# Designing a minibinder against the TrfB repressor domain: a site of greasy helices ringed by acids

This site poses a mixed problem. Its centre is nonpolar and partly aromatic, which rewards well-fitted hydrophobic side chains, but acidic residues crowd the rim and can repel any acid a binder brings close. A binder has to fill the middle and answer the charge at the edge.

The target is the TrfB transcriptional repressor protein domain-containing protein from *Ralstonia pseudosolanacearum*, shown here as what may be one domain of it. Everything below is computed, not measured: both the structures and the verdicts on binding come from a model's view of the interface.

Target: MRENAGLGAPFGDKSREIAYLVIVEGYQQTVAASKHKVTRQWVHQVVKRYIEAFADLEGAGLWVTQSFELPNTLVKPLTTFLQKIKGQKNLNKIDAAVDGVIQALSAQSKRLK

Starting minibinder, 65 residues: MPSEAERARREYEAFIGVFRDLLVEYFRRRGLDPERMFAKLERNPAEFMRAARRGTLKEFLERLQ

Predicted starting complex, target first:
């Protein structure tokens, strides 16, 4: 639709329905993929476009549900951190905390060549 | 530095700029007038954006009715 020119190249009605299920209704991306008989990767790219468009317009990150395999030593610290930021009402504290974690991950990733 | 209220309004406007059609779909599926609902959301952007950031948007929208 030409009305969505600021969102990049939309996927049309199916893509909007998938984004609706994930972002508004809160379904996991794998569930949305199964409902629409598309790959999880395709759902990921649809949701990514919407989230990136929001970020480009000064939006903070949105919460998404996704499964990860993690080293067992990371599970408790990560869970504790996420529970604390979910309870925080001060948006500046949330942003600073999340940004600090992002920076630490980026720094360690660079060191792992 | 922008206040929390100023940040919330800017984020709300960005959210609506991207996700308006999805919210319209939510409201229409429930027989609600989207323009009336958006007027309600506009009155407290901070509460809406808190729900969106926390992944509780559906619960918030259900309470809005």
């Amino acid at each position: 639709m030409r009305e969505n020119a600021g969102l990049g190249a939309p996927f049309g009605d199916k893509s909007r329905e998938i984004a609706y299920l994930v972002i508004v209704e809160g379904y996991q991306q794998t569930v949305a993929a199964s409902k629409h008989k598309v790959t999880r990767q395709w759902v990921h790219q649809v949701v990514k476009r919407y989230i990136e468009a929001f970020a480009d317009l000064e939006g903070a990150g949105l919460w998404v549900t996704q499964s990860f395999e993690l080293p067992n030593t990371l599970v408790k610290p990560l869970t504790t951190f996420l529970q604390k930021i979910k309870g925080q009402k001060n948006l500046n504290k949330i942003d600073a905390a999340v940004d600090g974690v992002i920076q630490a991950l980026s720094a360690q990733s660079k060191r792992l060549k | 530095m922008p206040s929390e209220a100023e940040r919330a309004r800017r984020e709300y406007e960005a959210f609506i700029g991207v996700f308006r059609d999805l919210l319209v779909e939510y409201f229409r599926r429930r027989g609600l007038d989207p323009e009336r609902m958006f007027a309600k959301l506009e009155r407290n952007p901070a509460e809406f954006m808190r729900a969106a950031r926390r992944g509780t948007l559906k619960e918030f929208l259900e309470r809005l009715q």

On the target, Ala19, Tyr20, Ile23, Val24, Tyr50, Phe54, Leu57 and Leu62 supply the nonpolar surface. Glu17, Glu25, Glu58 and Asp95 supply most of the negative charge, and Arg16 is a positive exception. The starting binder lays its long helix 1 across this surface, with Phe15, Val18, Phe19 and Leu22 facing the centre and arginines reaching the acids. Helices 3 and 4 add Arg53, Arg54 and Lys58. Each candidate below changes the parent, meaning the best design so far.

1. The first candidate carries V18L, in the middle of helix 1, and is predicted to bind about as well as the parent, which stays in place. In the parent, binder Val18 sits among target Leu7, Tyr50, Ala53 and Phe54. The model does not place Leu18 reliably, so its contacts are unknown. A plausible reading is that one modest aliphatic side chain substitutes for another.

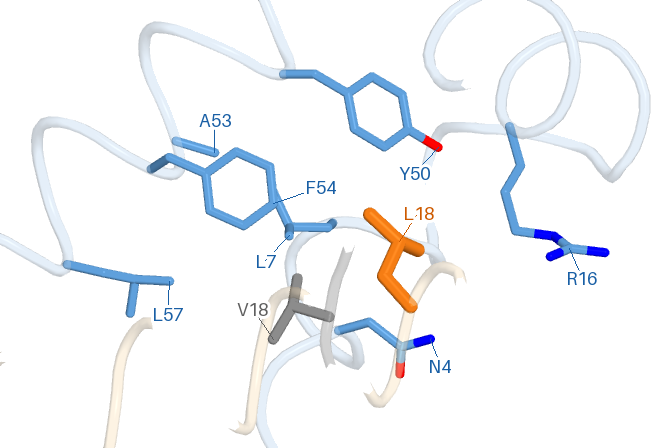
V18L on the binder, old side chain gray and new one orange, with target residues Asn4, Leu7, Arg16, Tyr50, Ala53, Phe54 and Leu57 in blue. Each close-up shows one of several predicted models, with close polar atoms joined by dashes; the text follows the consensus of the predictions, so the two can differ.

2. The next candidate combines E11K and F15M, both on helix 1, and is a poorer predicted binder than the parent, which is kept. Binder Glu11 lies near target Asp95, an unfavorable pairing of acids, while binder Phe15 rests against target Phe54 and Leu62. Lysine might be expected to ease the repulsion, but neither new side chain is placed with confidence. The contacts therefore don't explain the loss, and the pair doesn't show which replacement causes it.

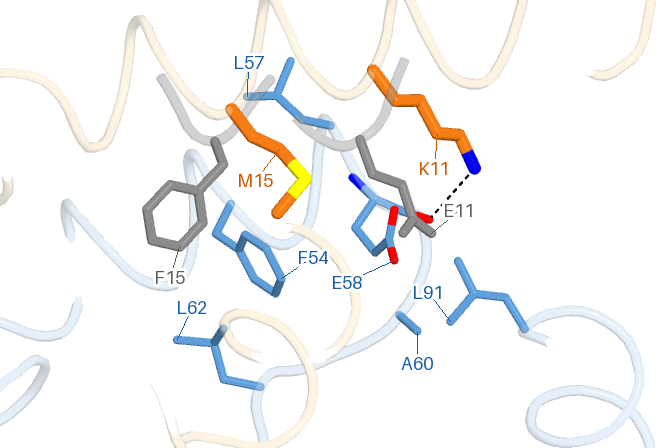
E11K and F15M on the binder, near target residues Phe54, Leu57, Glu58, Ala60, Leu62 and Leu91.

3. K58F, on helix 4, is computed to be unfavorable, and the parent is unchanged. Binder Lys58 lies along target Glu25 and forms a salt bridge with it. Phenylalanine has no charge with which to replace that bridge, which probably accounts for some of the loss, although the position of the new ring is uncertain.

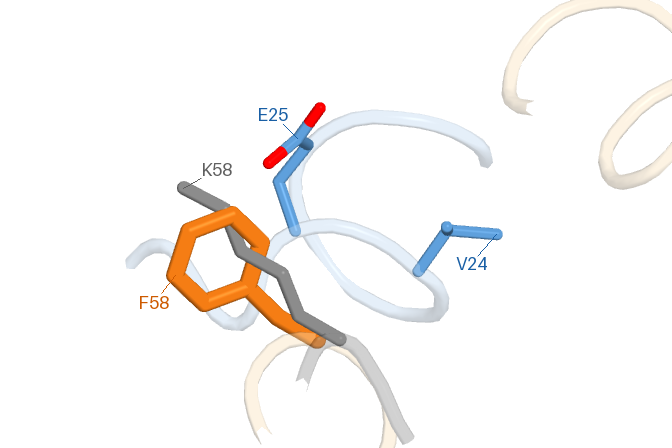
K58F on the binder, beside target residues Val24 and Glu25.

4. E11L and F19H, both on helix 1, are tried together, and the pair is predicted to destabilize the complex, so the parent stays. Binder Phe19 is buried against target Ile23, Tyr50, Phe54 and Leu62, and binder Glu11 again sits near target Asp95. The new contacts can't be read reliably. Histidine is more polar than phenylalanine and may suit this greasy surface less well, but the effect of E11L can't be separated out.

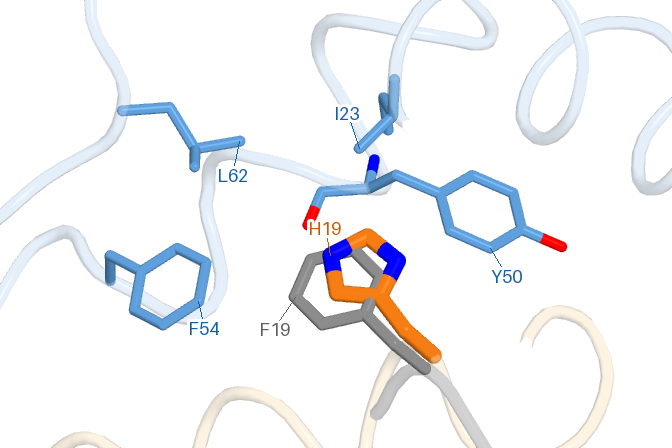
F19H on the binder, with target residues Ile23, Tyr50, Phe54 and Leu62.

5. R53S, on helix 3, leaves predicted binding roughly level, and the parent is retained. Binder Arg53 appears well employed: its backbone hydrogen-bonds to target Trp63, and its side chain lies against Leu91 and forms a salt bridge with Asp95. Ser53 has no lasting contact with the target, and the binder's pose shifts. The contacts don't say why so little is lost; the new pose may compensate.

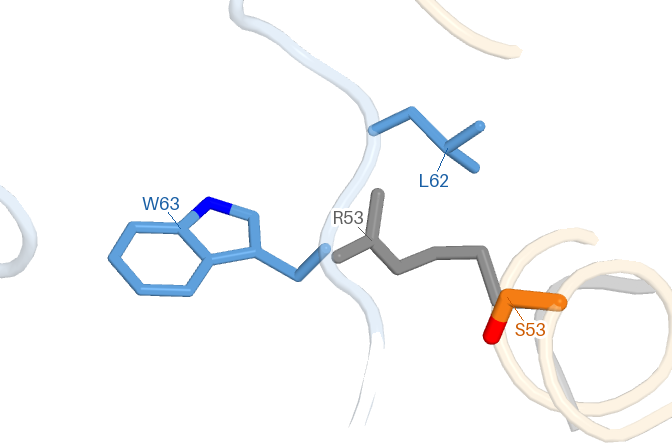
R53S on the binder, with the old binder laid onto the new pose and target residues Leu62 and Trp63 shown.

6. Y26F, near the end of helix 1, brings a predicted gain and becomes the new parent. Binder Tyr26 lies against target Tyr20 and Val24; Phe26 keeps both and adds the side of Glu25. The pose shifts, binder Arg10 gains a salt bridge with target Asp95, and binder Arg30 loses its hydrogen bond to target Tyr20. Since the hydroxyl of Tyr26 has no hydrogen bond to the target, shedding it probably costs little and leaves a ring better suited to a nonpolar setting.

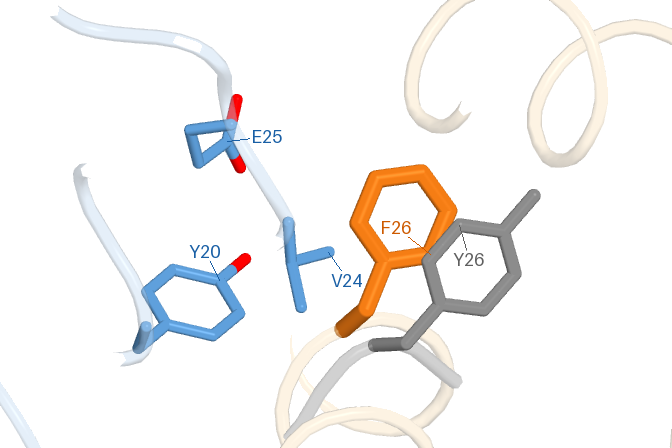
Y26F on the binder, with target residues Tyr20, Val24 and Glu25.

7. A52F, on helix 3, is a better predicted binder than the parent and replaces it. Binder Ala52 has no steady contact with the target, whereas Phe52 reaches target Phe54. The likely benefit is simple: a large aromatic side chain covers nonpolar surface that alanine is too small to touch.

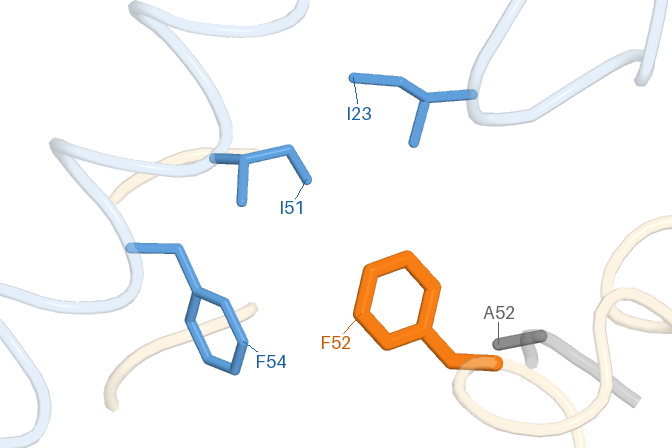
A52F on the binder, with target residues Ile23, Ile51 and Phe54.

8. R30H and K58I, on helices 1 and 4, go in together and give a predicted loss, so the parent holds. Both original side chains form salt bridges with target Glu25. His30 makes only marginal contact with that acid, Ile58 touches it without a charge to offer, and binder Phe26 also loses its contact there. Weaker charge pairing around Glu25 is the probable reason, though the two replacements can't be ranked.

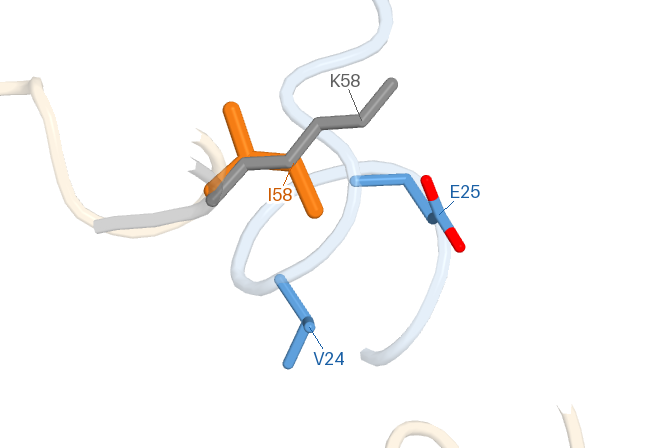
K58I on the binder, with the old binder laid onto the new pose and target residues Val24 and Glu25 shown.

9. E11T, on helix 1, is computed to be favorable and is carried forward as the parent. In the current pose, binder Glu11 sits close to target Glu58, acid against acid. Thr11 instead touches target Phe54 and Glu58 and hydrogen-bonds to Glu58, while binder Phe52 loses its contact with Phe54. A small, neutral, polar side chain likely suits this spot because it can meet the acid without repelling it.

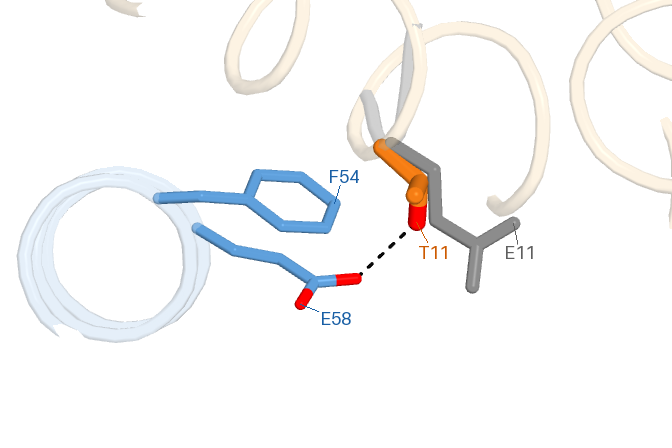
E11T on the binder, with the old binder laid onto the new pose and target residues Phe54 and Glu58 shown.

10. R7K, close to the start of helix 1, makes no real difference to predicted binding, and the parent stays. Binder Arg7 forms a salt bridge with target Asp95, and Lys7 forms the same one. Keeping the positive charge is probably what matters most in this exchange.

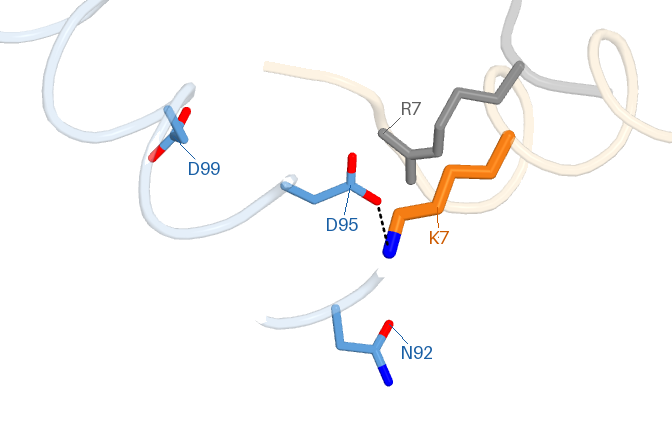
R7K on the binder, with target residues Asn92, Asp95 and Asp99.

11. V18F, in the middle of helix 1, produces a large predicted loss, and the parent is kept. Phe18 retains Val18's contacts with target Tyr50, Ala53 and Phe54 and even adds Leu57. But the pose shifts: binder Thr11 leaves Phe54, and binder Ala14 leaves both Phe54 and Glu58, while binder Phe52 regains Phe54. The ring is probably too bulky here, gaining its own contact at its neighbors' expense.

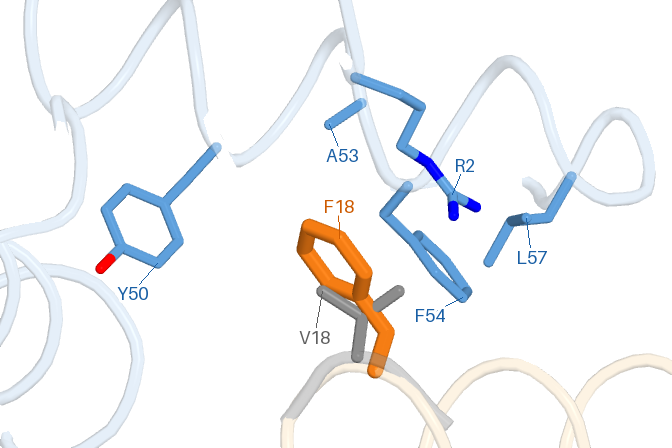
V18F on the binder, with the old binder laid onto the new pose and target residues Arg2, Tyr50, Ala53, Phe54 and Leu57 shown.

12. M1H, at the N-terminus, and E25K, on helix 1, are combined in a candidate that is predicted to stabilize the complex, and it becomes the parent. His1 moves to target Val64 from Met1's place beside Asp99. Binder Glu25 had rested on target Tyr20; Lys25 has no steady contact. With the shifted pose, binder Arg7 reaches Glu58 and Thr11 reaches Leu57, but Thr11 loses its hydrogen bond to the Glu58 side chain, Ala14 leaves Phe54 and Leu57, and binder Glu4 comes near Asp95. Exchanging an acid for a base may suit this acidic rim, but the share of each replacement is unknown.

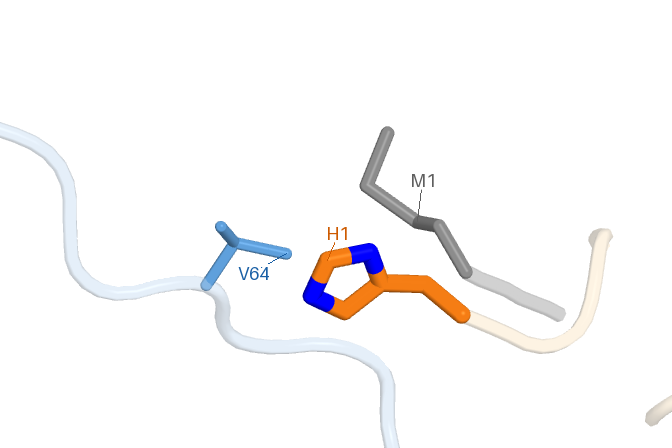
M1H on the binder, with the old binder laid onto the new pose and target residue Val64 shown.

13. T11E and A14R, neighbors on helix 1, together are far poorer in predicted binding than the parent, which remains. Thr11 touches target Phe54, Leu57 and Glu58, and its side chain hydrogen-bonds to the backbone of Glu58. Glu11 keeps only Phe54. Arg14 lies against Phe54, where Ala14 had made slight contact. The pose shifts, costing His1 its contact with Val64 and Arg7 its contact with Glu58, despite a new salt bridge from binder Lys25 to target Glu17. Returning an acid to this neighborhood may contribute, but A14R can't be excluded as a cause.

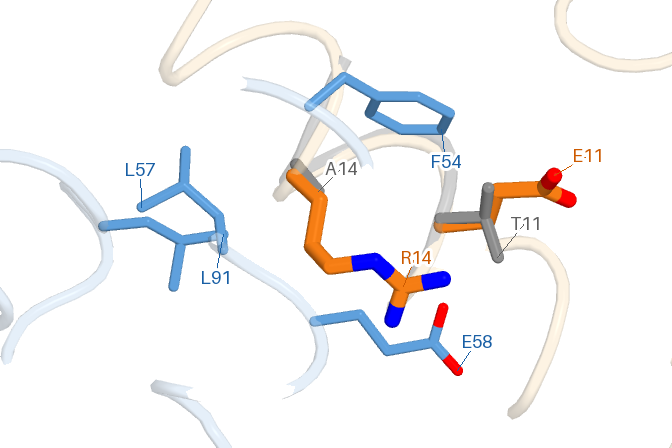
T11E and A14R on the binder, with the old binder laid onto the new pose and target residues Phe54, Leu57, Glu58 and Leu91 shown.

14. M49K, on helix 3, is a poorer predicted binder, and the parent stands. Met49 makes only glancing contact with target Glu58, while Lys49 forms a salt bridge with it. The pose also shifts: binder Arg7 trades Glu58 for Asp95 and Asp99, Ser3 hydrogen-bonds to Asp99, and His1 leaves Val64. The contacts don't settle why the net result is a loss; an added salt bridge is evidently no guarantee of a predicted gain.

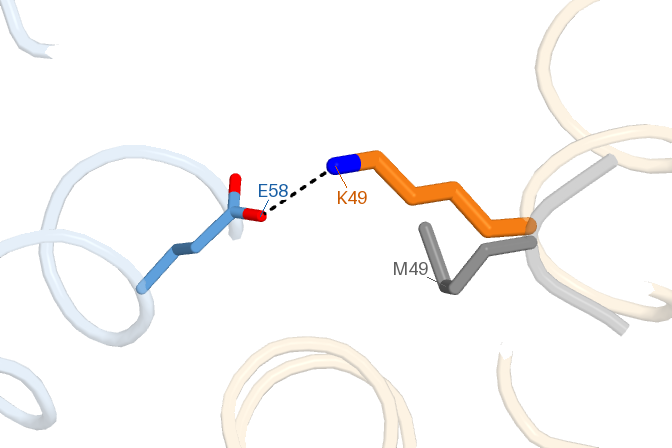
M49K on the binder, with the old binder laid onto the new pose and target residue Glu58 shown.

15. F19A, at the centre of helix 1, is predicted to destabilize the complex severely, so the parent is unchanged. Phe19 spans target Arg16, Ala19, Tyr20, Tyr50 and Phe54; Ala19 on the binder retains only Tyr50. Binder Ala14 and Leu22 pick up some contacts as the pose shifts, but His1 and Arg7 lose theirs with Val64 and Glu58. The likeliest reason is the loss of a large buried ring that alanine can't replace.

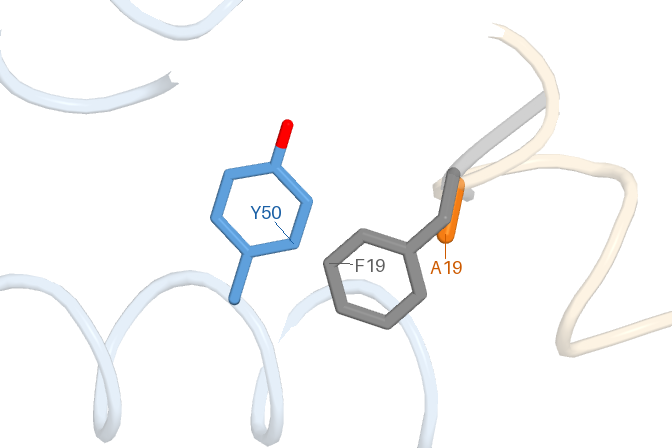
F19A on the binder, with the old binder laid onto the new pose and target residue Tyr50 shown.

16. F15L, also on helix 1, gives a predicted loss, and the parent is retained. Phe15 meets target Ile23, Val24 and Phe54, but Leu15 keeps only Phe54. Binder Phe19 gains Val24, while His1 leaves Val64, Arg30 loses its salt bridge with Glu25, and Arg53 loses contact with Asn92. Leucine is nonpolar too, so the smaller reach of its side chain is the probable shortcoming.

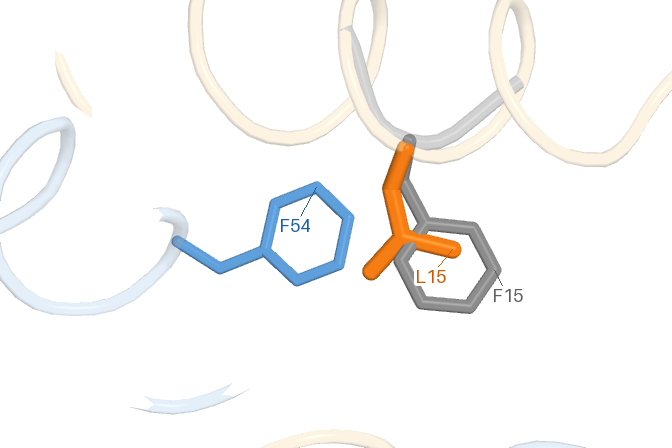
F15L on the binder, with the old binder laid onto the new pose and target residue Phe54 shown.

17. T11L and D21E, both on helix 1, are tested as a pair and computed to be strongly unfavorable, leaving the parent in place. Leu11 keeps target Phe54 but loses Leu57, Glu58 and the hydrogen bond to the Glu58 backbone. Binder Asp21 forms a salt bridge with target Arg16; Glu21 has no steady contact, despite carrying the same charge. Arg53 also loses Asn92. Lost polar contacts are a reasonable explanation, but the two replacements can't be weighed separately.

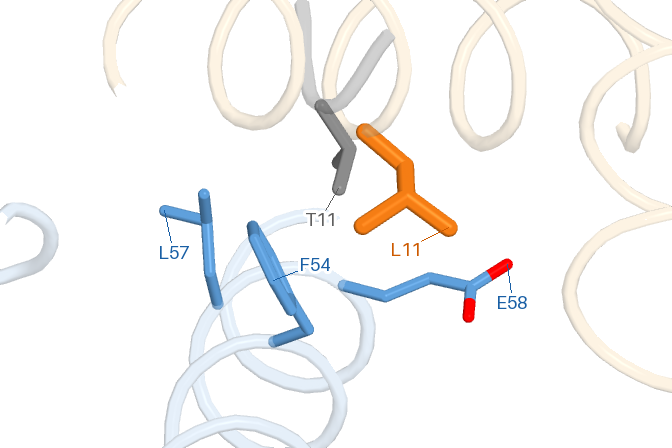
T11L on the binder, with target residues Phe54, Leu57 and Glu58.

The best design is therefore the parent that emerges from candidate 12, carrying M1H, E11T, E25K, Y26F and A52F. It is a far better predicted binder than the starting design, and its modelled interface is confident.

Final design: HPSEAERARRTYEAFIGVFRDLLVKFFRRRGLDPERMFAKLERNPAEFMRAFRRGTLKEFLERLQ

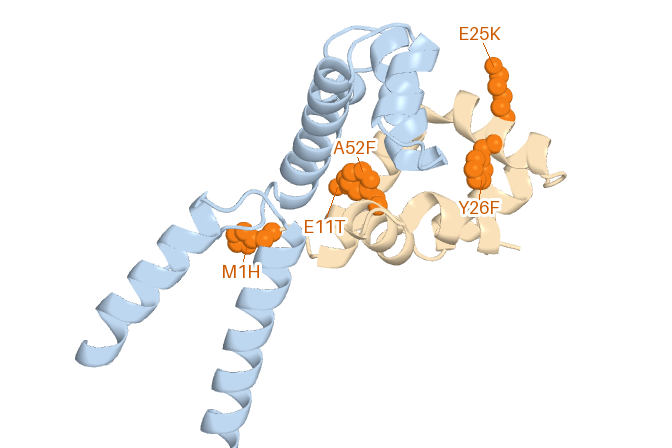
The whole final complex, with the target in pale blue, the binder in pale orange and the side chains that differ from the start as orange spheres.

**What this target wants from a binder**

The predictions favor a helix 1 that fills the nonpolar centre with well-sized side chains. Position 19 needs a large aromatic one: alanine costs a great deal, and histidine appears in a losing pair. Position 15 also favors phenylalanine over leucine, and methionine fares poorly in a pair. Position 18 accepts valine or leucine but not the bulk of phenylalanine. Phenylalanine is favored at 26, near target Tyr20, Val24 and Glu25, and at 52, near Phe54.

Around the rim, charge and polarity matter more. Position 11 favors threonine, small and polar, beside target Glu58; glutamate is poorer there, while lysine and leucine appear only in losing pairs. Position 7 wants a positive charge, from either arginine or lysine. Lysine at 58 suits target Glu25 better than phenylalanine does, and the paired loss of Arg30 and Lys58 points the same way. Asp21 is worth keeping for target Arg16, though its replacement was tested only in a pair. Histidine at 1 and lysine at 25 belong to a favorable pair whose credit remains shared.

It is best to avoid acids facing the target's acids, oversized side chains in the middle of helix 1, and charges added solely to make one more salt bridge, as M49K shows. Arg53 is less clear: serine costs little in the starting design, but that replacement is untested in the final one, where Arg53 contacts Glu58, Leu91, Asn92 and Asp95.